# Editing a nanobody against a Lahexavirus SleB domain protein

The binder covers a mostly helical surface of a cell wall hydrolase SleB domain-containing protein from Lahexavirus. Hydrophobic side chains run along these helices, with a short loop at one end and acidic residues around the edges. Nothing here is measured: structures and outcomes alike are computed.

Target: MDFASALLCLTLAIFKEAEGEGLENMRVVGDVIINRVQNDQFPKDVCSVVLQRKQFSWANGLRDRSIGSLVDVQANTLLKIGMDDIRLNAYRDSEAVARYVLSKDYKTKYKFLYFYSGKKRPHWAKNKQGLKKGRNTFVR

Starting nanobody: QVQLQESGGGLVQAGGSLRLSCAASGSTSNILGMGWYRQAPGKQREFVAISLDGVALYAGSVKGRFTISRDNAKNTVYLQMNSLEPEDTAVYYCNVLTFKKRYWGQGTQVTVSA

A model of the two together, with the target as the first chain:
């Protein structure tokens, strides 16, 4: 997977999961994806991790899991943002974080493999301690 | 409103090259991205390439053979198509993304003969 494709996939995942949560929360989401790429139980590239079935709700409806489908998601996302300066800045922050965690020799700060949103603990996290940051709870 | 004018299609033998152009006119100050899609007979329209925020992305089937470029002064996007194969035969559509909507050209036919 080339850098341009990885950057698109990671930017979308960070934005969709952490817009409005600040740069550190965006980094935690980015680190989860990088940790997954480095873990033998997950796909070996960023876009395959982001497109893994049932992992990201915004991606579950894609019928064609190609780079072209993700370009269309990006286009639709930017159209919905429109001229909203707060959301445009969140999108650019998401890209900046994506570039940072994709940089050469990057080592993840956070070692989580999973996260969920909201206050209700899902069944798979029942007996696990997590780190709550904003709307997300991150779990190993 | 954005108006799109495509050109450069035609008939070429396999292994040949073509260069497509798409010039945007009208309300062009808000263009975010310019790109190309294609549709072969009996198939769904598929992504070919896009130039957005200084980043070029390509469909896997054309990567290494096609090159997208922009002339921002002319609001024109180009698709250089090298090493053409019969499977590249399609109507090629210019696509322009603005903050308000996506615009589509009328399409230009590319036919690659064996």

Numbering is sequential along each chain, without an antibody scheme. The binder's framework Phe47 rests on target Ile67, Gly68 and Val71, while framework Tyr37 hydrogen-bonds to target Asp72 and Lys63 pairs with target Asp2. All edits are in the binder, and each mutant is made from and compared with the best design so far.

## Lys100Arg + Lys101Ala

Both CDR3 lysines only graze target Leu79. This mutant is predicted to bind more avidly than the starting design, and both edits are kept. The new residues also just graze that leucine, so the contacts leave the gain unexplained.

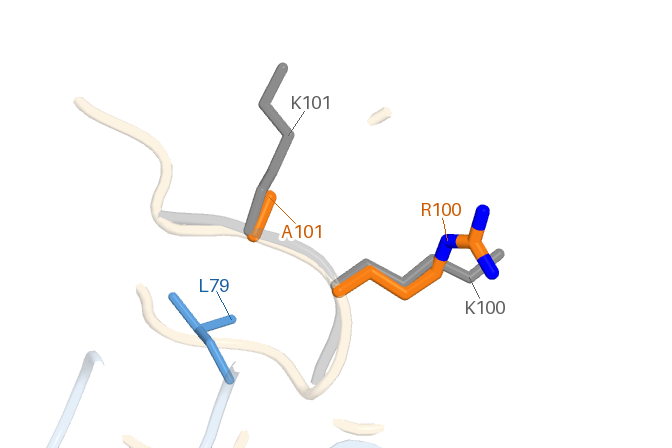
Lys100Arg + Lys101Ala near target Leu79, with old side chains gray, new ones orange and target residues blue. Here and below, any dashes link polar atoms that lie close in one sampled model; a bond that most other predictions lack is treated as absent in the text.

## Tyr58Phe + Arg102Ser

Tyr58 in CDR2 brushes target Ile67, while Arg102 in CDR3 forms a salt bridge with target Asp72 and lies against Ala75 and Leu79. The pair seems to hurt predicted binding badly. No reliable pose emerges. Losing the salt bridge is a likelier cause than losing a peripheral hydroxyl.

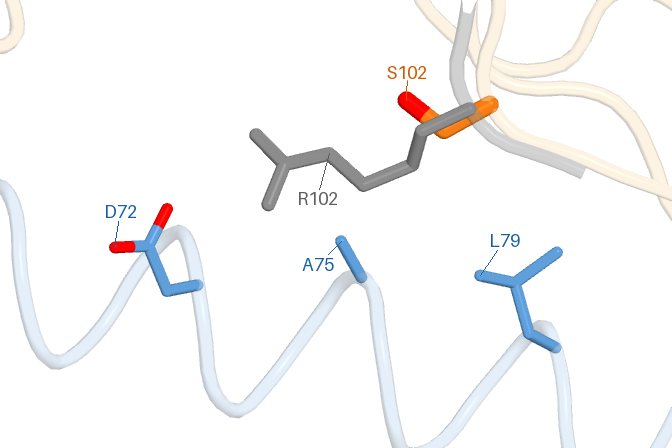
Arg102Ser with target Asp72, Ala75 and Leu79.

## Arg100Ser + Arg102Tyr

Arg100 skims target Leu79, and Arg102 holds the bridge to target Asp72. Against the best design so far, this mutant loses heavily on predicted binding. Again the complex cannot be placed with confidence. The shared loss of Arg102 suggests that neither a small polar group nor an aromatic ring can replace its charge.

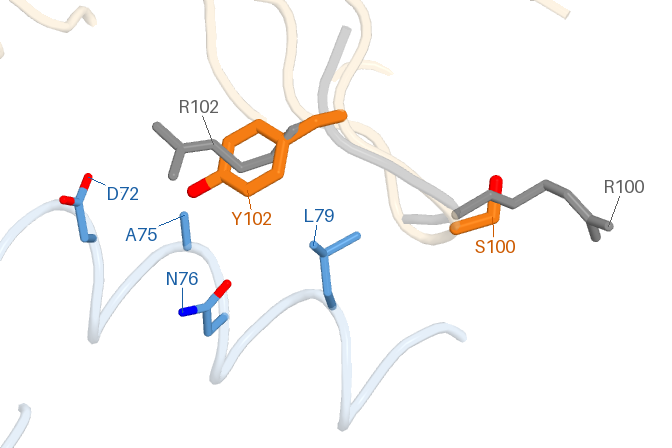
Arg100Ser + Arg102Tyr with target Asp72, Ala75, Asn76 and Leu79.

## Leu57Val + Phe99Trp

Leu57 in CDR2 sits on target Ala4, Ser5 and Leu8; Phe99 in CDR3 covers target Gly82, Met83 and Leu88. Predicted binding is essentially unchanged, and neither edit is kept. Val57 touches target Ala4 and Ile67, and Trp99 loses target Met83. Resizing these hydrophobes apparently just redistributes the packing.

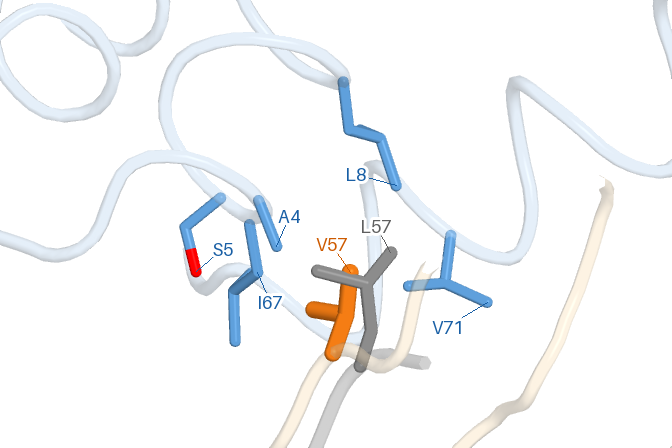
Leu57Val with target Ala4, Ser5, Leu8, Ile67 and Val71.

## Leu32Tyr + Arg100Met

Leu32 in CDR1 hardly reaches target Leu78, and Arg100 hardly reaches target Leu79. In silico, the pair looks like a wash and is dropped. Tyr32 meets target Leu78 and hydrogen-bonds to Gln74, while Met100 lies on target Gly82 and Met83. These gains may be offset as Phe99 leaves target Gly82 and Arg102 leaves target Leu79.

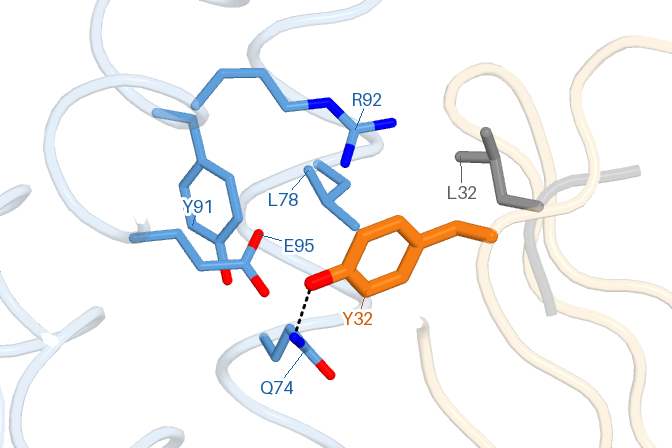
Leu32Tyr with target Gln74, Leu78, Tyr91, Arg92 and Glu95.

## Leu32Phe + Phe99Arg

Leu32 is at the fringe of target Leu78, and Phe99 lies over target Gly82, Met83 and Leu88. This mutant is predicted to bind far more avidly, and becomes the best design so far. Phe32 packs against target Leu78 and Leu88. Arg99 still covers the target loop, but adds a hydrogen bond to its Gly82 backbone and a salt bridge to its Asp85. Arginine plausibly suits this acidic loop by offering both a long aliphatic stem and a charged tip, though either edit could contribute.

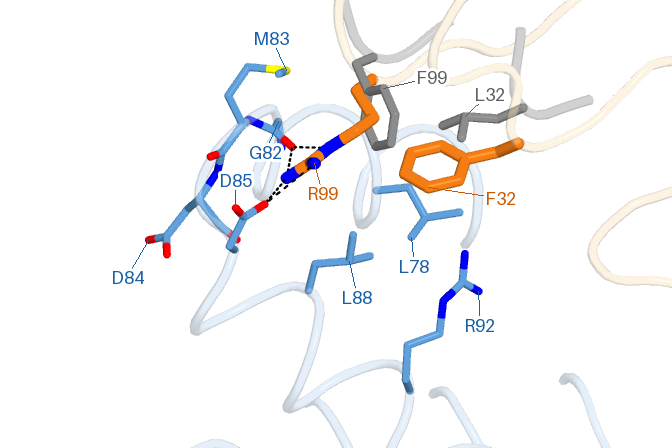
Leu32Phe + Phe99Arg with target Leu78, the Gly82–Asp85 stretch, Leu88 and Arg92.

## Thr98Ser + Arg99His

Thr98 in CDR3 grazes target Leu79, while Arg99 engages target Gly82, Met83 and Asp85. These edits seem to hurt predicted binding. Ser98 stays peripheral, and His99 keeps the loop packing but loses both polar interactions, probably because histidine is shorter and mostly uncharged.

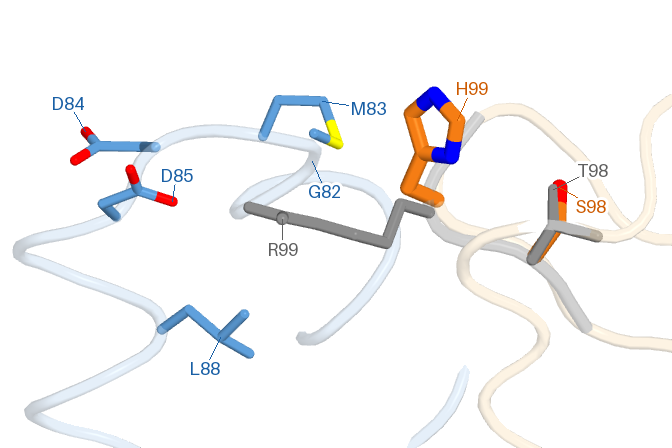
Thr98Ser + Arg99His with target Gly82–Asp85 and Leu88.

## Phe32Ser + Leu52Tyr

Phe32 rests on target Leu78 and Leu88, and Leu52 in CDR2 on target Gln74. The mutant ties on predicted binding and is not kept. Ser32 makes no lasting contact, but Tyr52 spans target Gln74 and Leu78 and hydrogen-bonds to Glu95. One ring may be compensating for the other.

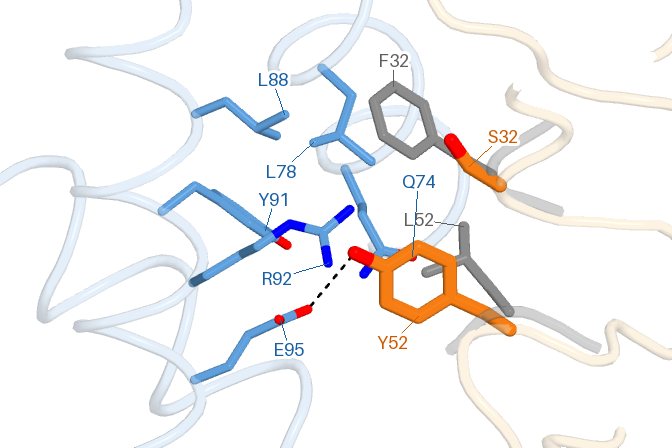
Phe32Ser + Leu52Tyr with target Gln74, Leu78, Leu88 and Glu95.

## Tyr58Asn + Arg99Tyr

Tyr58 brushes target Ile67, and Arg99 grips the target's acidic loop. Predicted binding is sharply reduced. Asn58 stays marginal, while Tyr99 leaves the loop for target Leu88 and Arg92, and Phe32, Leu57 and Leu97 each lose a contact. The hydrogen bond to target Arg92 appears a poor trade for the Asp85 bridge.

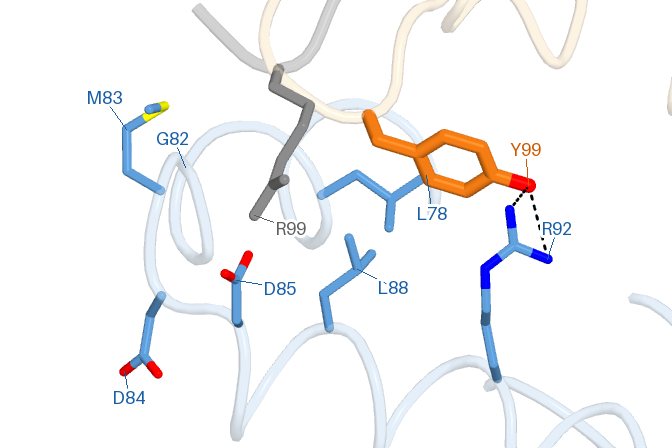
Arg99Tyr with target Gly82–Asp85, Leu88 and Arg92.

## Phe32Trp + Leu97Ala

Phe32 covers target Leu78 and Leu88; Leu97 in CDR3 nestles among target Ala75, Leu78 and Leu79. In silico, this looks like a major downgrade. Ala97 loses steady contact, and Trp32 shifts to target Gln74, Ala75 and Leu78. Alanine is probably too small to cover this hydrophobic patch.

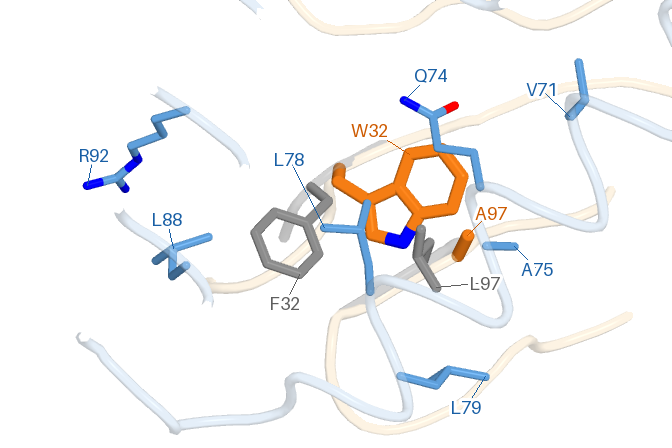
Phe32Trp + Leu97Ala with target Gln74, Ala75, Leu78, Leu79 and Leu88.

## Leu97Phe + Thr98Tyr

Leu97 fits against target Ala75, Leu78 and Leu79, while Thr98 only skims the last of these. This mutant is predicted to bind far less avidly. Phe97 loses target Leu79, and Tyr98 adds no real contact. A flat ring may fit this helix face less well than a branched chain.

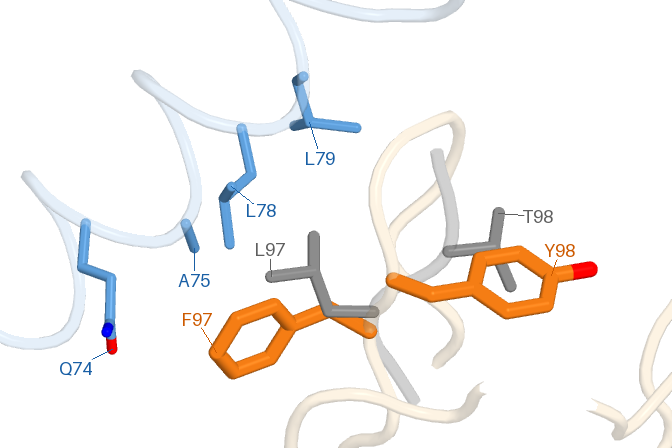
Leu97Phe + Thr98Tyr with target Gln74, Ala75, Leu78 and Leu79.

## Phe32Trp + Asp53Ser

Phe32 lies on target Leu78 and Leu88. Asp53 in CDR2 pairs with target Arg92 but sits near the like-charged Glu95. The combination seems binding-neutral in the model and is set aside. Trp32 keeps both leucines, while Ser53 hydrogen-bonds to target Glu95 and makes a backbone hydrogen bond with the target's own Arg99. Relieved repulsion may balance the lost salt bridge. Tryptophan's tolerance here points to Leu97Ala as the main problem in the earlier Trp32 mutant.

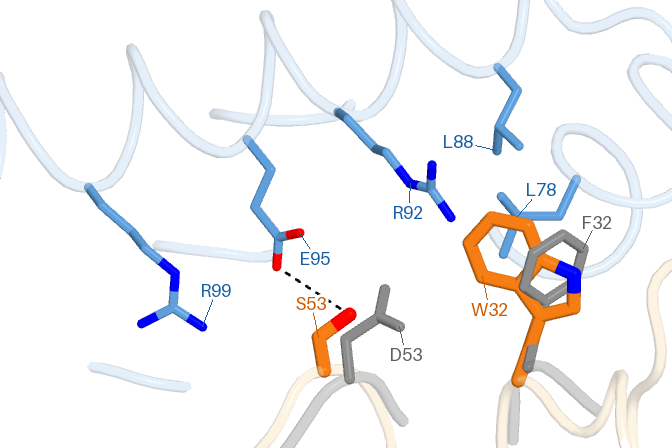
Phe32Trp + Asp53Ser with target Leu78, Leu88, Arg92, Glu95 and Arg99.

## Phe32Trp + Val55Phe

Phe32 contacts target Leu78 and Leu88, and Val55 in CDR2 contacts target Ala4. This mutant is expected to tie on binding and is not carried forward. Trp32 extends to target Tyr91 and Arg92, and Phe55 to target Leu7, but Leu52 leaves target Gln74. Extra bulk here seems to buy little.

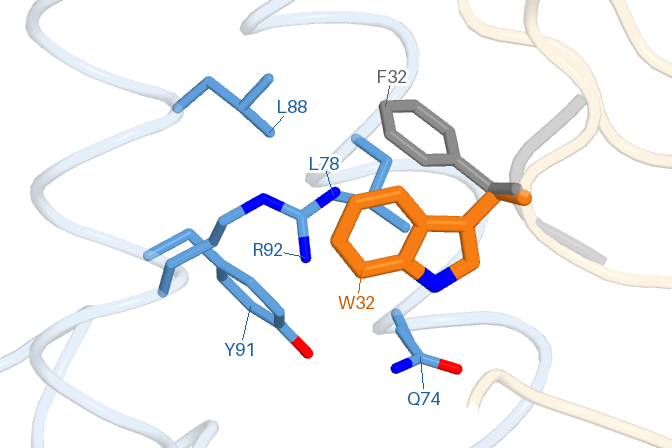
Phe32Trp with target Leu78, Leu88, Tyr91 and Arg92.

## Ala56Pro + Leu97Met

Ala56 in CDR2 grazes target Ala4, and Leu97 fills the patch at target Ala75, Leu78 and Leu79. The mutant shows greatly reduced predicted binding. Met97 retains only target Ala75, suggesting that hydrophobicity without leucine's shape is insufficient. Pro56 remains peripheral but could also strain its loop.

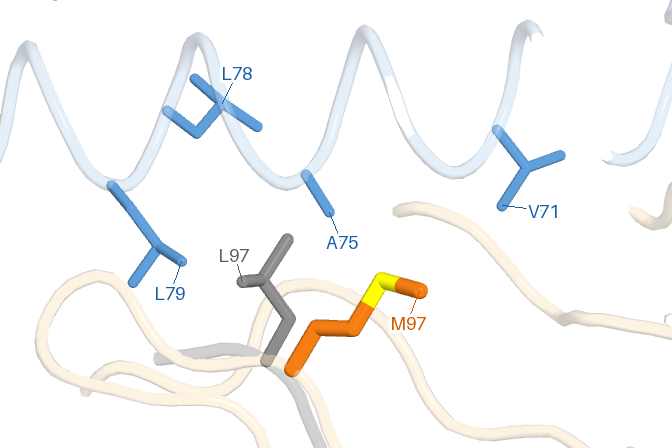
Leu97Met with target Val71, Ala75, Leu78 and Leu79.

## Leu52Val + Tyr58Arg

Leu52 leans on target Gln74, and Tyr58 brushes target Ile67. The computed result looks like a wash, so neither edit stays. Both replacements keep those contacts. Tyr58 appears dispensable, which strengthens the case against the Arg102 and Arg99 edits previously paired with changes here.

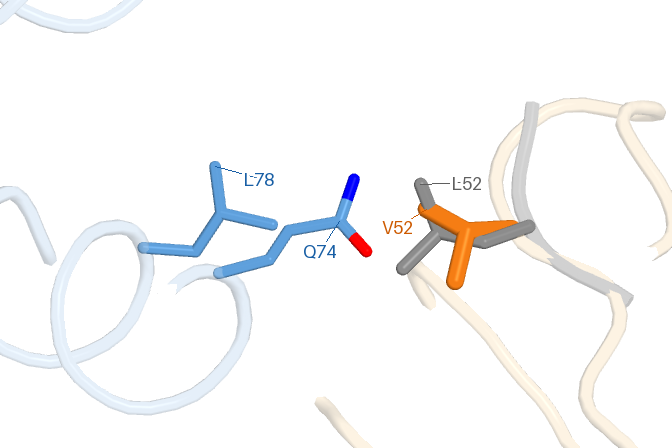
Leu52Val with target Gln74 and Leu78.

## Val55Ile + Leu97Phe

Val55 touches target Ala4, and Leu97 touches target Ala75, Leu78 and Leu79. This mutant is predicted to bind less avidly. Ile55 adds target Leu7, but Phe97 again misses target Leu79, and Asp53 loses its bridge to target Arg92. A poor fit of the ring is the likely common factor in both Phe97 mutants.

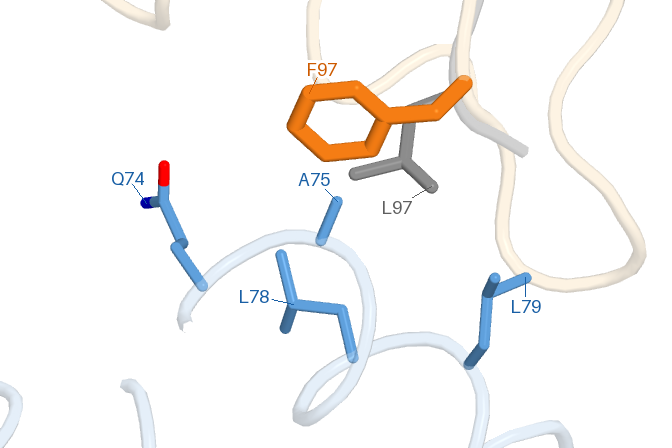
Leu97Phe with target Gln74, Ala75, Leu78 and Leu79.

## Ala59Met + Arg99Tyr

Ala59 in CDR2 skims target Ile67, while the binder's Arg99 holds target Gly82, Met83 and Asp85. The edits seem to hurt predicted binding severely. Met59 adds no real contact, and Tyr99 again abandons the loop, settling by target Leu78, Leu88 and Arg92. The repeat with a different partner edit implicates the loss of arginine.

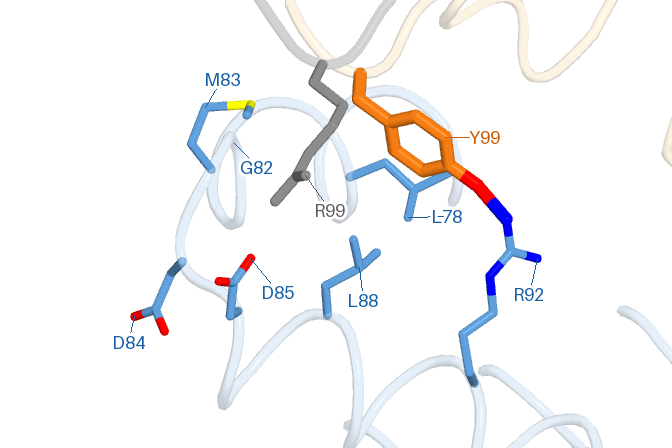
Arg99Tyr with target Leu78, Gly82–Asp85, Leu88 and Arg92.

## Leu52Thr + Asp53Ser

Leu52 rests on target Gln74, and Asp53 sits between target Arg92 and Glu95. Against the best design so far, this mutant wins on predicted binding, and both edits are kept. Thr52 hardly touches the target, while Ser53 again hydrogen-bonds with target Glu95 and Arg99. Val55 gains target Phe3, and the binder's Arg99 gains target Leu88. A smaller neighbor may help the serine settle, but Asp53Ser only tied alongside Phe32Trp, so neither edit earns sole credit.

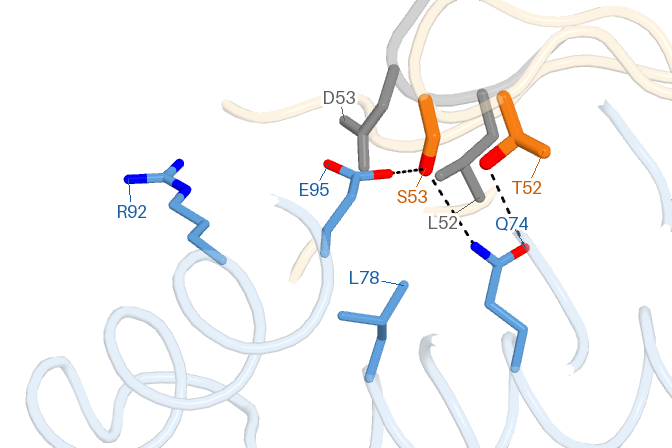
Leu52Thr + Asp53Ser with target Gln74, Leu78, Arg92 and Glu95.

## The final design

The best design overall carries Leu32Phe + Leu52Thr + Asp53Ser + Phe99Arg + Lys100Arg + Lys101Ala. It is predicted to bind far better than the start, with a confidently modelled interface.

Final sequence: QVQLQESGGGLVQAGGSLRLSCAASGSTSNIFGMGWYRQAPGKQREFVAISTSGVALYAGSVKGRFTISRDNAKNTVYLQMNSLEPEDTAVYYCNVLTRRARYWGQGTQVTVSA

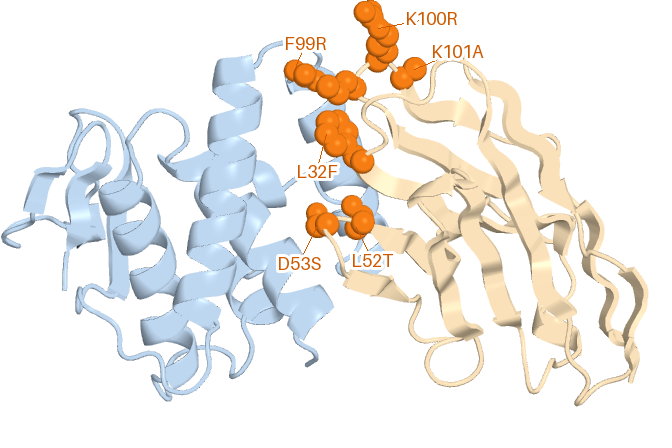
The final complex, with the target pale blue, the binder pale orange and side chains that differ from the start as orange spheres.

## What this target wants

The predictions favor a hydrophobic center flanked by two binder arginines. Leu97 fits target Ala75, Leu78 and Leu79; Arg102 pairs with target Asp72; and Arg99 reaches target Asp85 and the loop backbone. Every mutant that replaces one of these three fares worse, although always alongside a second edit. Avoid shrinking or reshaping the leucine, or neutralizing either arginine.

Around this core, the predictions favor phenylalanine at binder position 32 over target Leu78 and Leu88, with other residues tolerated in some combinations, and the small polar pair Thr52 and Ser53 near target Gln74 and Glu95. Binder Val55 and Leu57 cover the target's N-terminal helix, where resizing shows no predicted benefit. The framework contacts of Tyr37, Phe47 and Lys63 persist but remain untested.